User: How does this 88-residue minibinder sit on the PpiC domain of the foldase PrsA 2 from Listeria monocytogenes serovar 1/2a?

Target: QPDITVSHILVADENKAKEVEQKLKDGEKFADLAKEYSTDTATKDNGGQLAPFGPGKMDPAFEKAAYALKNKGDISAPVKTQYGYHIIQMDK

Starting design: SLEKKLGNMSEEEKKEFIKNYKKVLEVIKKSKNSEEAIKRVLKKIKDPKILKRLFYKIYGGPINKDLSLEEVAKSVIEFVKREIKKEQ

Co-folded model of the target and the binder:
Amino acid sequence: QPDITVSHILVADENKAKEVEQKLKDGEKFADLAKEYSTDTATKDNGGQLAPFGPGKMDPAFEKAAYALKNKGDISAPVKTQYGYHIIQMDK
Amino acid sequence: SLEKKLGNMSEEEKKEFIKNYKKVLEVIKKSKNSEEAIKRVLKKIKDPKILKRLFYKIYGGPINKDLSLEEVAKSVIEFVKREIKKEQ
């Protein structure tokens, strides 16, 4: 598996994740929602973007969802990890 | 930037971050090489949860819980070394 670059929005609970999902469906920009909603202080002010990573670096559920995204701009369903719920966007 | 990351933390998070950042900085100054620095960081920051939180505040994302503490420490050391270089 090659390295990928994704952005994410991390929220504390499932209801907040569903709220972010609905706002994305309503056309709000991922970067704006990352700044407003994400609890990941390292990435929230940079559109939620993570450094490129390969297999084994991140939580397995997070990686599975990230690698399942095919096209730039594809967005995952909420993914649960020990940190909360993530919404993931494929970057390029 | 370090300043931007600090600005996004609560006061409690910031206090913990700064305390442990300073420990890593001190280790870097006293260590001859990366292997020694890693061992010293692991001795100074004995609680793995604290070291992983430090990593998380620097890099973000949901780190694999099974990463070795050596890999985590190495990454934190690398970040602090880059910050030192920026001030020179």

Reply: The structures and outcomes here are a structural model's predictions, plausible but untested. In a binder loop, Pro62 rests against target Phe62, Tyr83 and His86, while the backbones of Gly61, Pro62 and Asn64 hydrogen-bond to target Asp40, Asp59 and Lys57, respectively. From the binder's helices, Tyr56 meets target Tyr83, and Asn8 bonds to target Thr41 and Asp45.

User: The first trial changes binder Lys57, in helix 4, which grazes target Thr41 and Ala42. Any binding penalty from Lys57Arg?

Reply: None; it's a large predicted bonus, and this becomes the working design. Arginine also only grazes those residues, but binder Tyr56 gains hydrogen bonds to target Asp40 and the Thr41 backbone, so the benefit may be indirect.

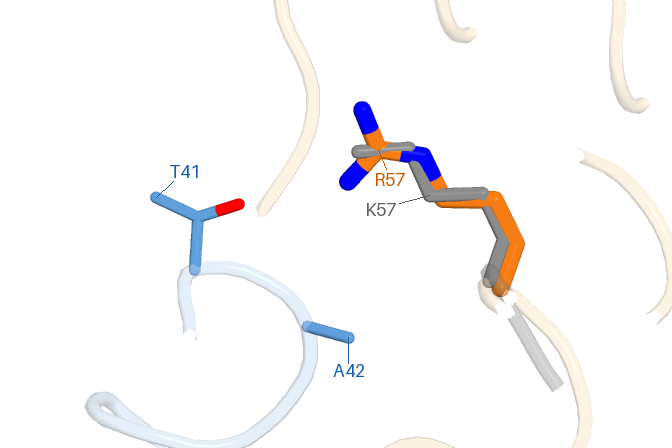
Lys57Arg near target Thr41 and Ala42, with the old side chain gray, the new one orange and target residues blue. Dashes in these pictures mark polar contacts in a single prediction; the description keeps to bonds found in a majority of the models.

User: The binder's loop residue Gly60 lightly touches target Asp40, Ala42, Thr43, Leu50 and Met58. Would Gly60Asn be a gain or a loss for binding?

Reply: A predicted loss. Asparagine makes only glancing contacts, and binder Tyr56 loses its new bonds. A side chain here probably disturbs the close fit.

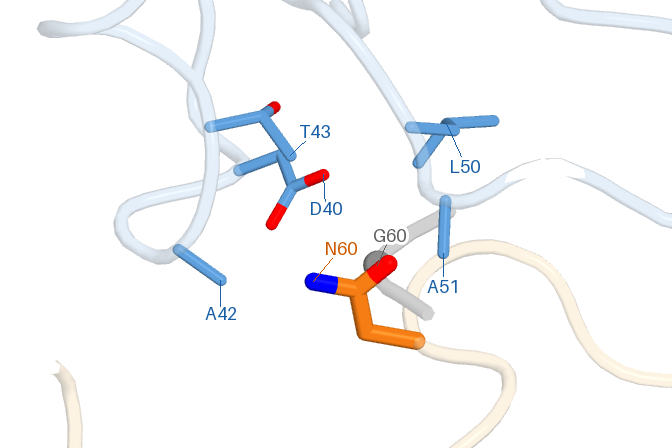
Gly60Asn with target Asp40, Ala42, Thr43, Leu50 and Ala51.

User: Binder Asn8, in helix 1, now rests on target Asp45. Tell me if Asn8Lys compromises binding.

Reply: Yes, predicted binding is compromised. Lysine still touches Asp45 but sits near target Lys44, so repulsion between like charges may contribute.

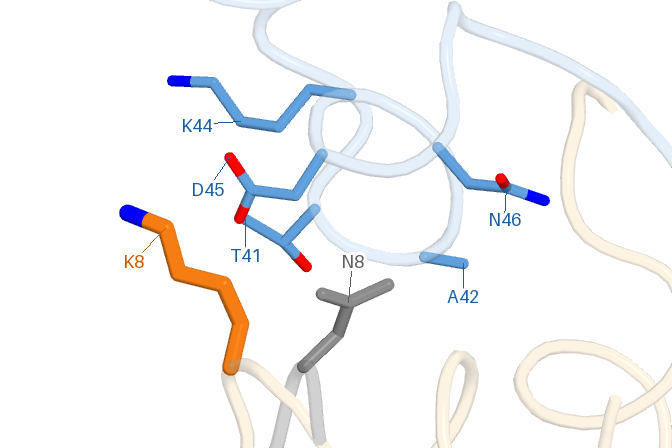
Asn8Lys near target Lys44 and Asp45.

User: Binder Pro62 lies against target Asp59, Phe62, Tyr83 and His86. Quick question: does Pro62Leu improve binding?

Reply: No, it is predicted to bind far worse. No reliable pose emerges, so new contacts can't be read. Proline's compact ring may both fit the aromatic patch and hold the loop in shape.

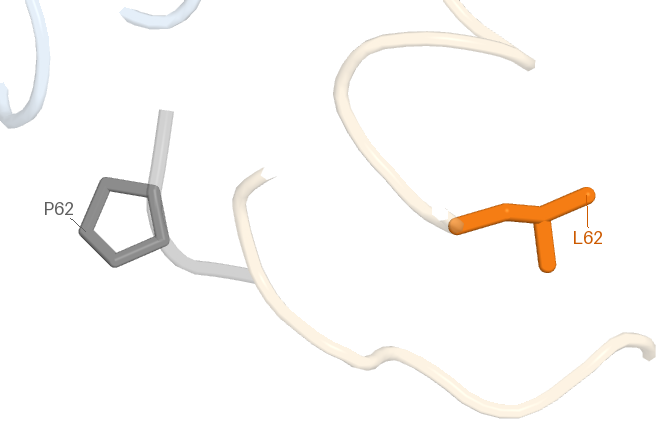
Pro62Leu, with the old binder laid onto the new pose and no target residue near enough to draw.

User: Could you say whether the binder attaches better with Pro62Asp at that same patch?

Reply: No, it attaches far less well in the model, and its placement is again uncertain. Aspartate removes the ring and brings a charge that is probably costly to bury.

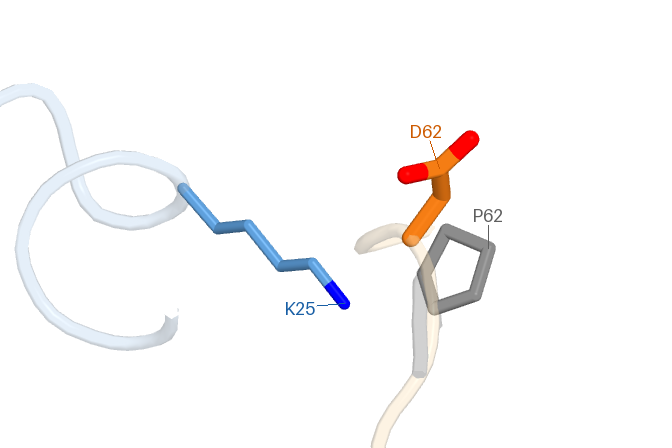
Pro62Asp near target Lys25, with the old binder laid onto the new pose.

User: Binder Phe79, in helix 5, leans on target Ala51. What's the verdict on Phe79Trp?

Reply: Unfavourable, with weaker predicted binding. Tryptophan keeps no consistent target contact, suggesting that its larger ring can't settle where phenylalanine does.

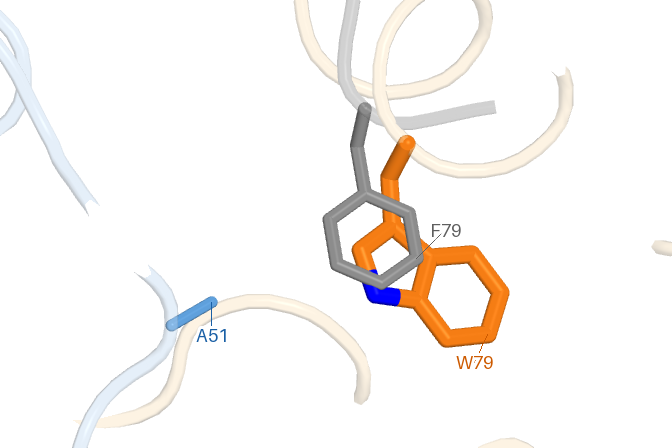
Phe79Trp with target Ala51.

User: Back to binder Gly60 and its light contacts around target Asp40. Any binding penalty from Gly60Glu?

Reply: Yes, a large predicted penalty. Glutamate only skims the target, and binder Tyr56 loses the same bonds as with asparagine. Both results suggest a need for glycine, and a negative charge near target Asp40 may add to the cost.

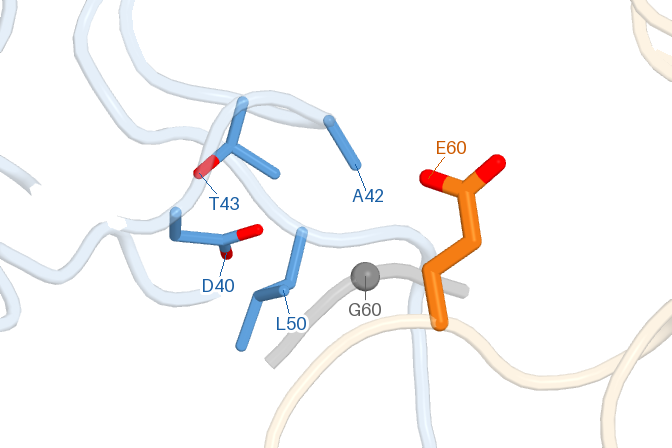
Gly60Glu with target Asp40, Ala42, Thr43 and Leu50.

User: Binder Lys5, in helix 1, has no lasting target contact. Would Lys5Arg be a gain or a loss?

Reply: A slight predicted gain, so it joins Lys57Arg in the working design. Arginine hydrogen-bonds to the backbones of target Ala42 and Gln49. Its broad guanidinium group probably bridges carbonyls more readily than lysine's single amine.

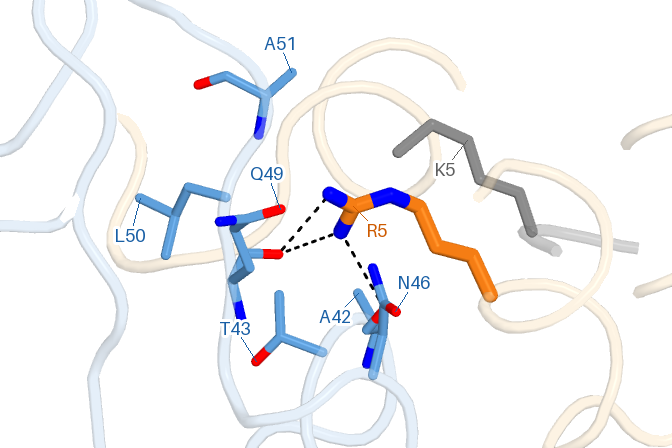
Lys5Arg with target Ala42, Gln49 and their neighbours.

User: Binder Ser75, in helix 5, touches target Lys57. Tell me if Ser75Tyr compromises binding.

Reply: No, predicted binding is intact, at about the same level. Tyrosine touches the same lysine, and its extra bulk seems to add little. The working design keeps serine.

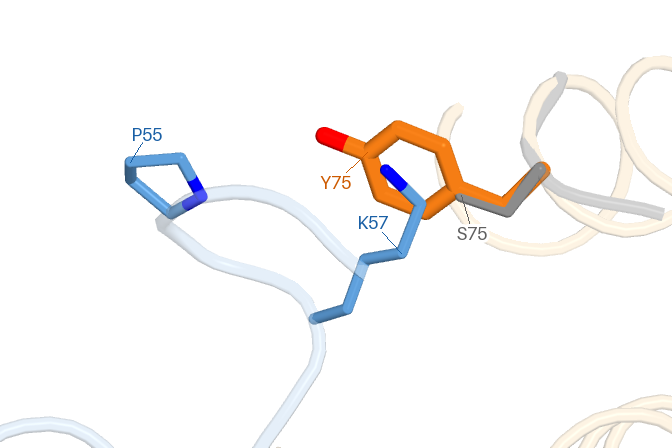
Ser75Tyr with target Pro55 and Lys57.

User: Quick question on binder Pro62, against the target's aromatic patch: does Pro62Trp make the binder bind better?

Reply: No, computed binding is far worse, with no dependable pose. As with leucine and aspartate, losing proline's shape and backbone constraint is the likely problem.

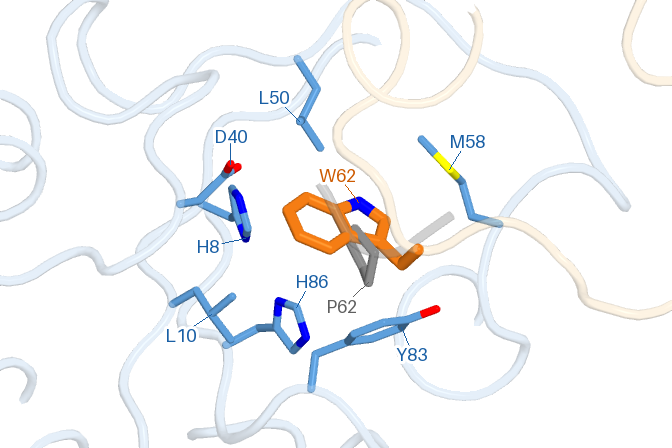
Pro62Trp with target residues including His8, Met58, Tyr83 and His86.

User: Binder Arg5 bonds to the backbones of target Ala42 and Gln49. Could you say whether the binder attaches better after Arg5His?

Reply: No, it is expected to attach far less well. Histidine finds no stable contact, and bonds from binder Arg57 to target Thr41 and binder Tyr59 to target Ala51 disappear. Lysine also lacks a stable contact here yet costs little, so length or positive charge may matter beyond arginine's own bonds.

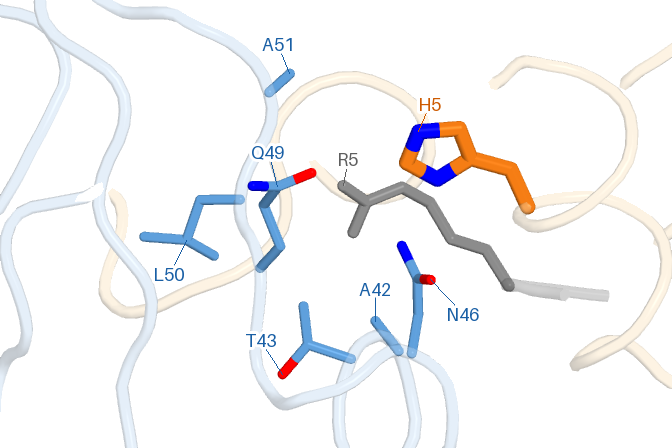
Arg5His with target Ala42, Gln49 and their neighbours.

User: In the binder's loop, the Gly61 backbone bonds to target Asp40. What's the verdict on Gly61His?

Reply: Unfavourable, with much weaker predicted binding. Histidine keeps that bond, adds a backbone bond to target Tyr83 and touches target Leu10. But binder Arg5 loses its bonds, and binder Tyr56 its bond to Asp40. Making room for the ring probably shifts the wider interface.

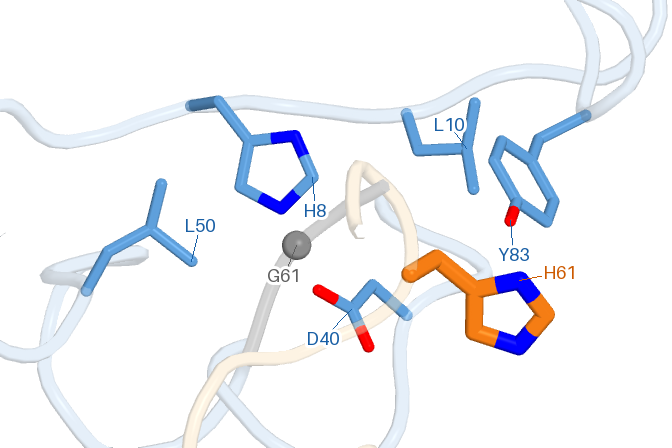
Gly61His near target Leu10, Asp40 and Tyr83.

User: Binder Tyr59, in helix 4, shares a backbone bond with target Ala51 and lies against it and target Lys57 and Met58. Any binding penalty from Tyr59Arg?

Reply: Yes, a large one in the prediction. Arginine stays on Met58 and bonds to the backbone of target Pro52, but gives up Ala51 and Lys57. An aromatic ring likely suits this surface better than a flexible, positive side chain.

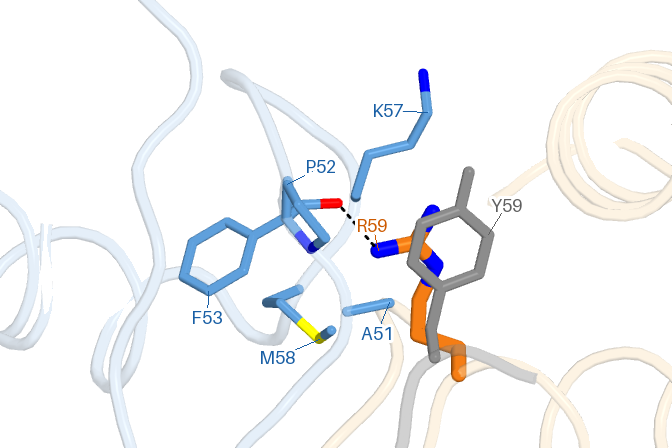
Tyr59Arg with target Ala51, Pro52, Phe53, Lys57 and Met58.

User: The backbone of binder Ile63, in the loop, bonds to target Tyr83. Would Ile63Met be a gain or a loss?

Reply: A predicted gain, and the working design takes it. Methionine loses that bond and only brushes target Lys57, Met58, Asp59 and Tyr83. However, binder Phe55 gains contact with target Met58, binder Tyr59 meets target Phe53, and binder Tyr56 bonds to the target's Thr41 backbone. The unbranched side chain may let helix 4 seat better.

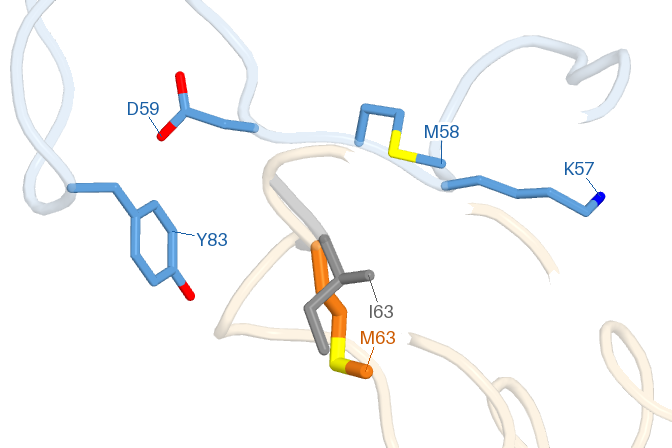
Ile63Met with target Lys57, Met58, Asp59 and Tyr83.

User: Which design comes out best overall?

Reply: The one carrying Lys5Arg/Lys57Arg/Ile63Met, which is predicted to bind far better than the start.

Final design: SLEKRLGNMSEEEKKEFIKNYKKVLEVIKKSKNSEEAIKRVLKKIKDPKILKRLFYRIYGGPMNKDLSLEEVAKSVIEFVKREIKKEQ

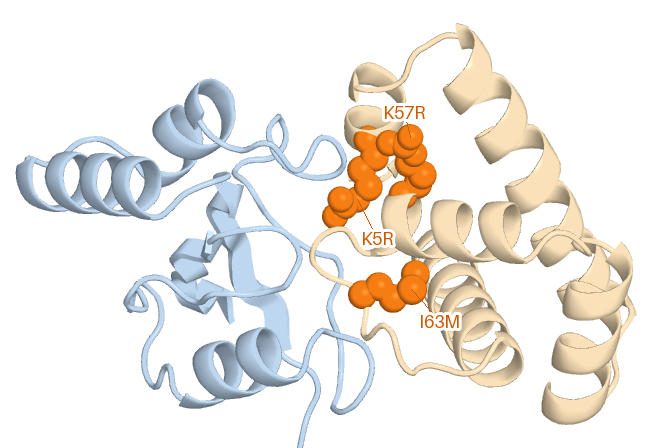
The final complex, with the target pale blue, the binder pale orange and the mutated side chains as orange spheres.

User: What does this target want from a binder?

Reply: The predictions favour a close-fitting binder loop of Gly60, Gly61 and Pro62, with proline against target Phe62, Tyr83 and His86, and backbone bonds to target Asp40 and Asp59. Beside it, they favour binder Tyr56 bonding to target Asp40 through Ala42, and binder Tyr59 covering target Ala51, Phe53, Lys57 and Met58.

Arginine is preferred at binder positions 5 and 57, where it ends up donating hydrogen bonds, along with flexible methionine at 63 and phenylalanine at 79. Binder Glu78 and Arg82 form salt bridges with target Lys57 and Asp3, respectively, though no mutation tests them.

The predictions argue against replacing the binder's proline, adding side chains at 60 or 61, putting positive charge at 8 or 59, or using histidine at 5 or tryptophan at 79. They also disfavour new local contacts that come at the expense of the surrounding hydrogen bonds.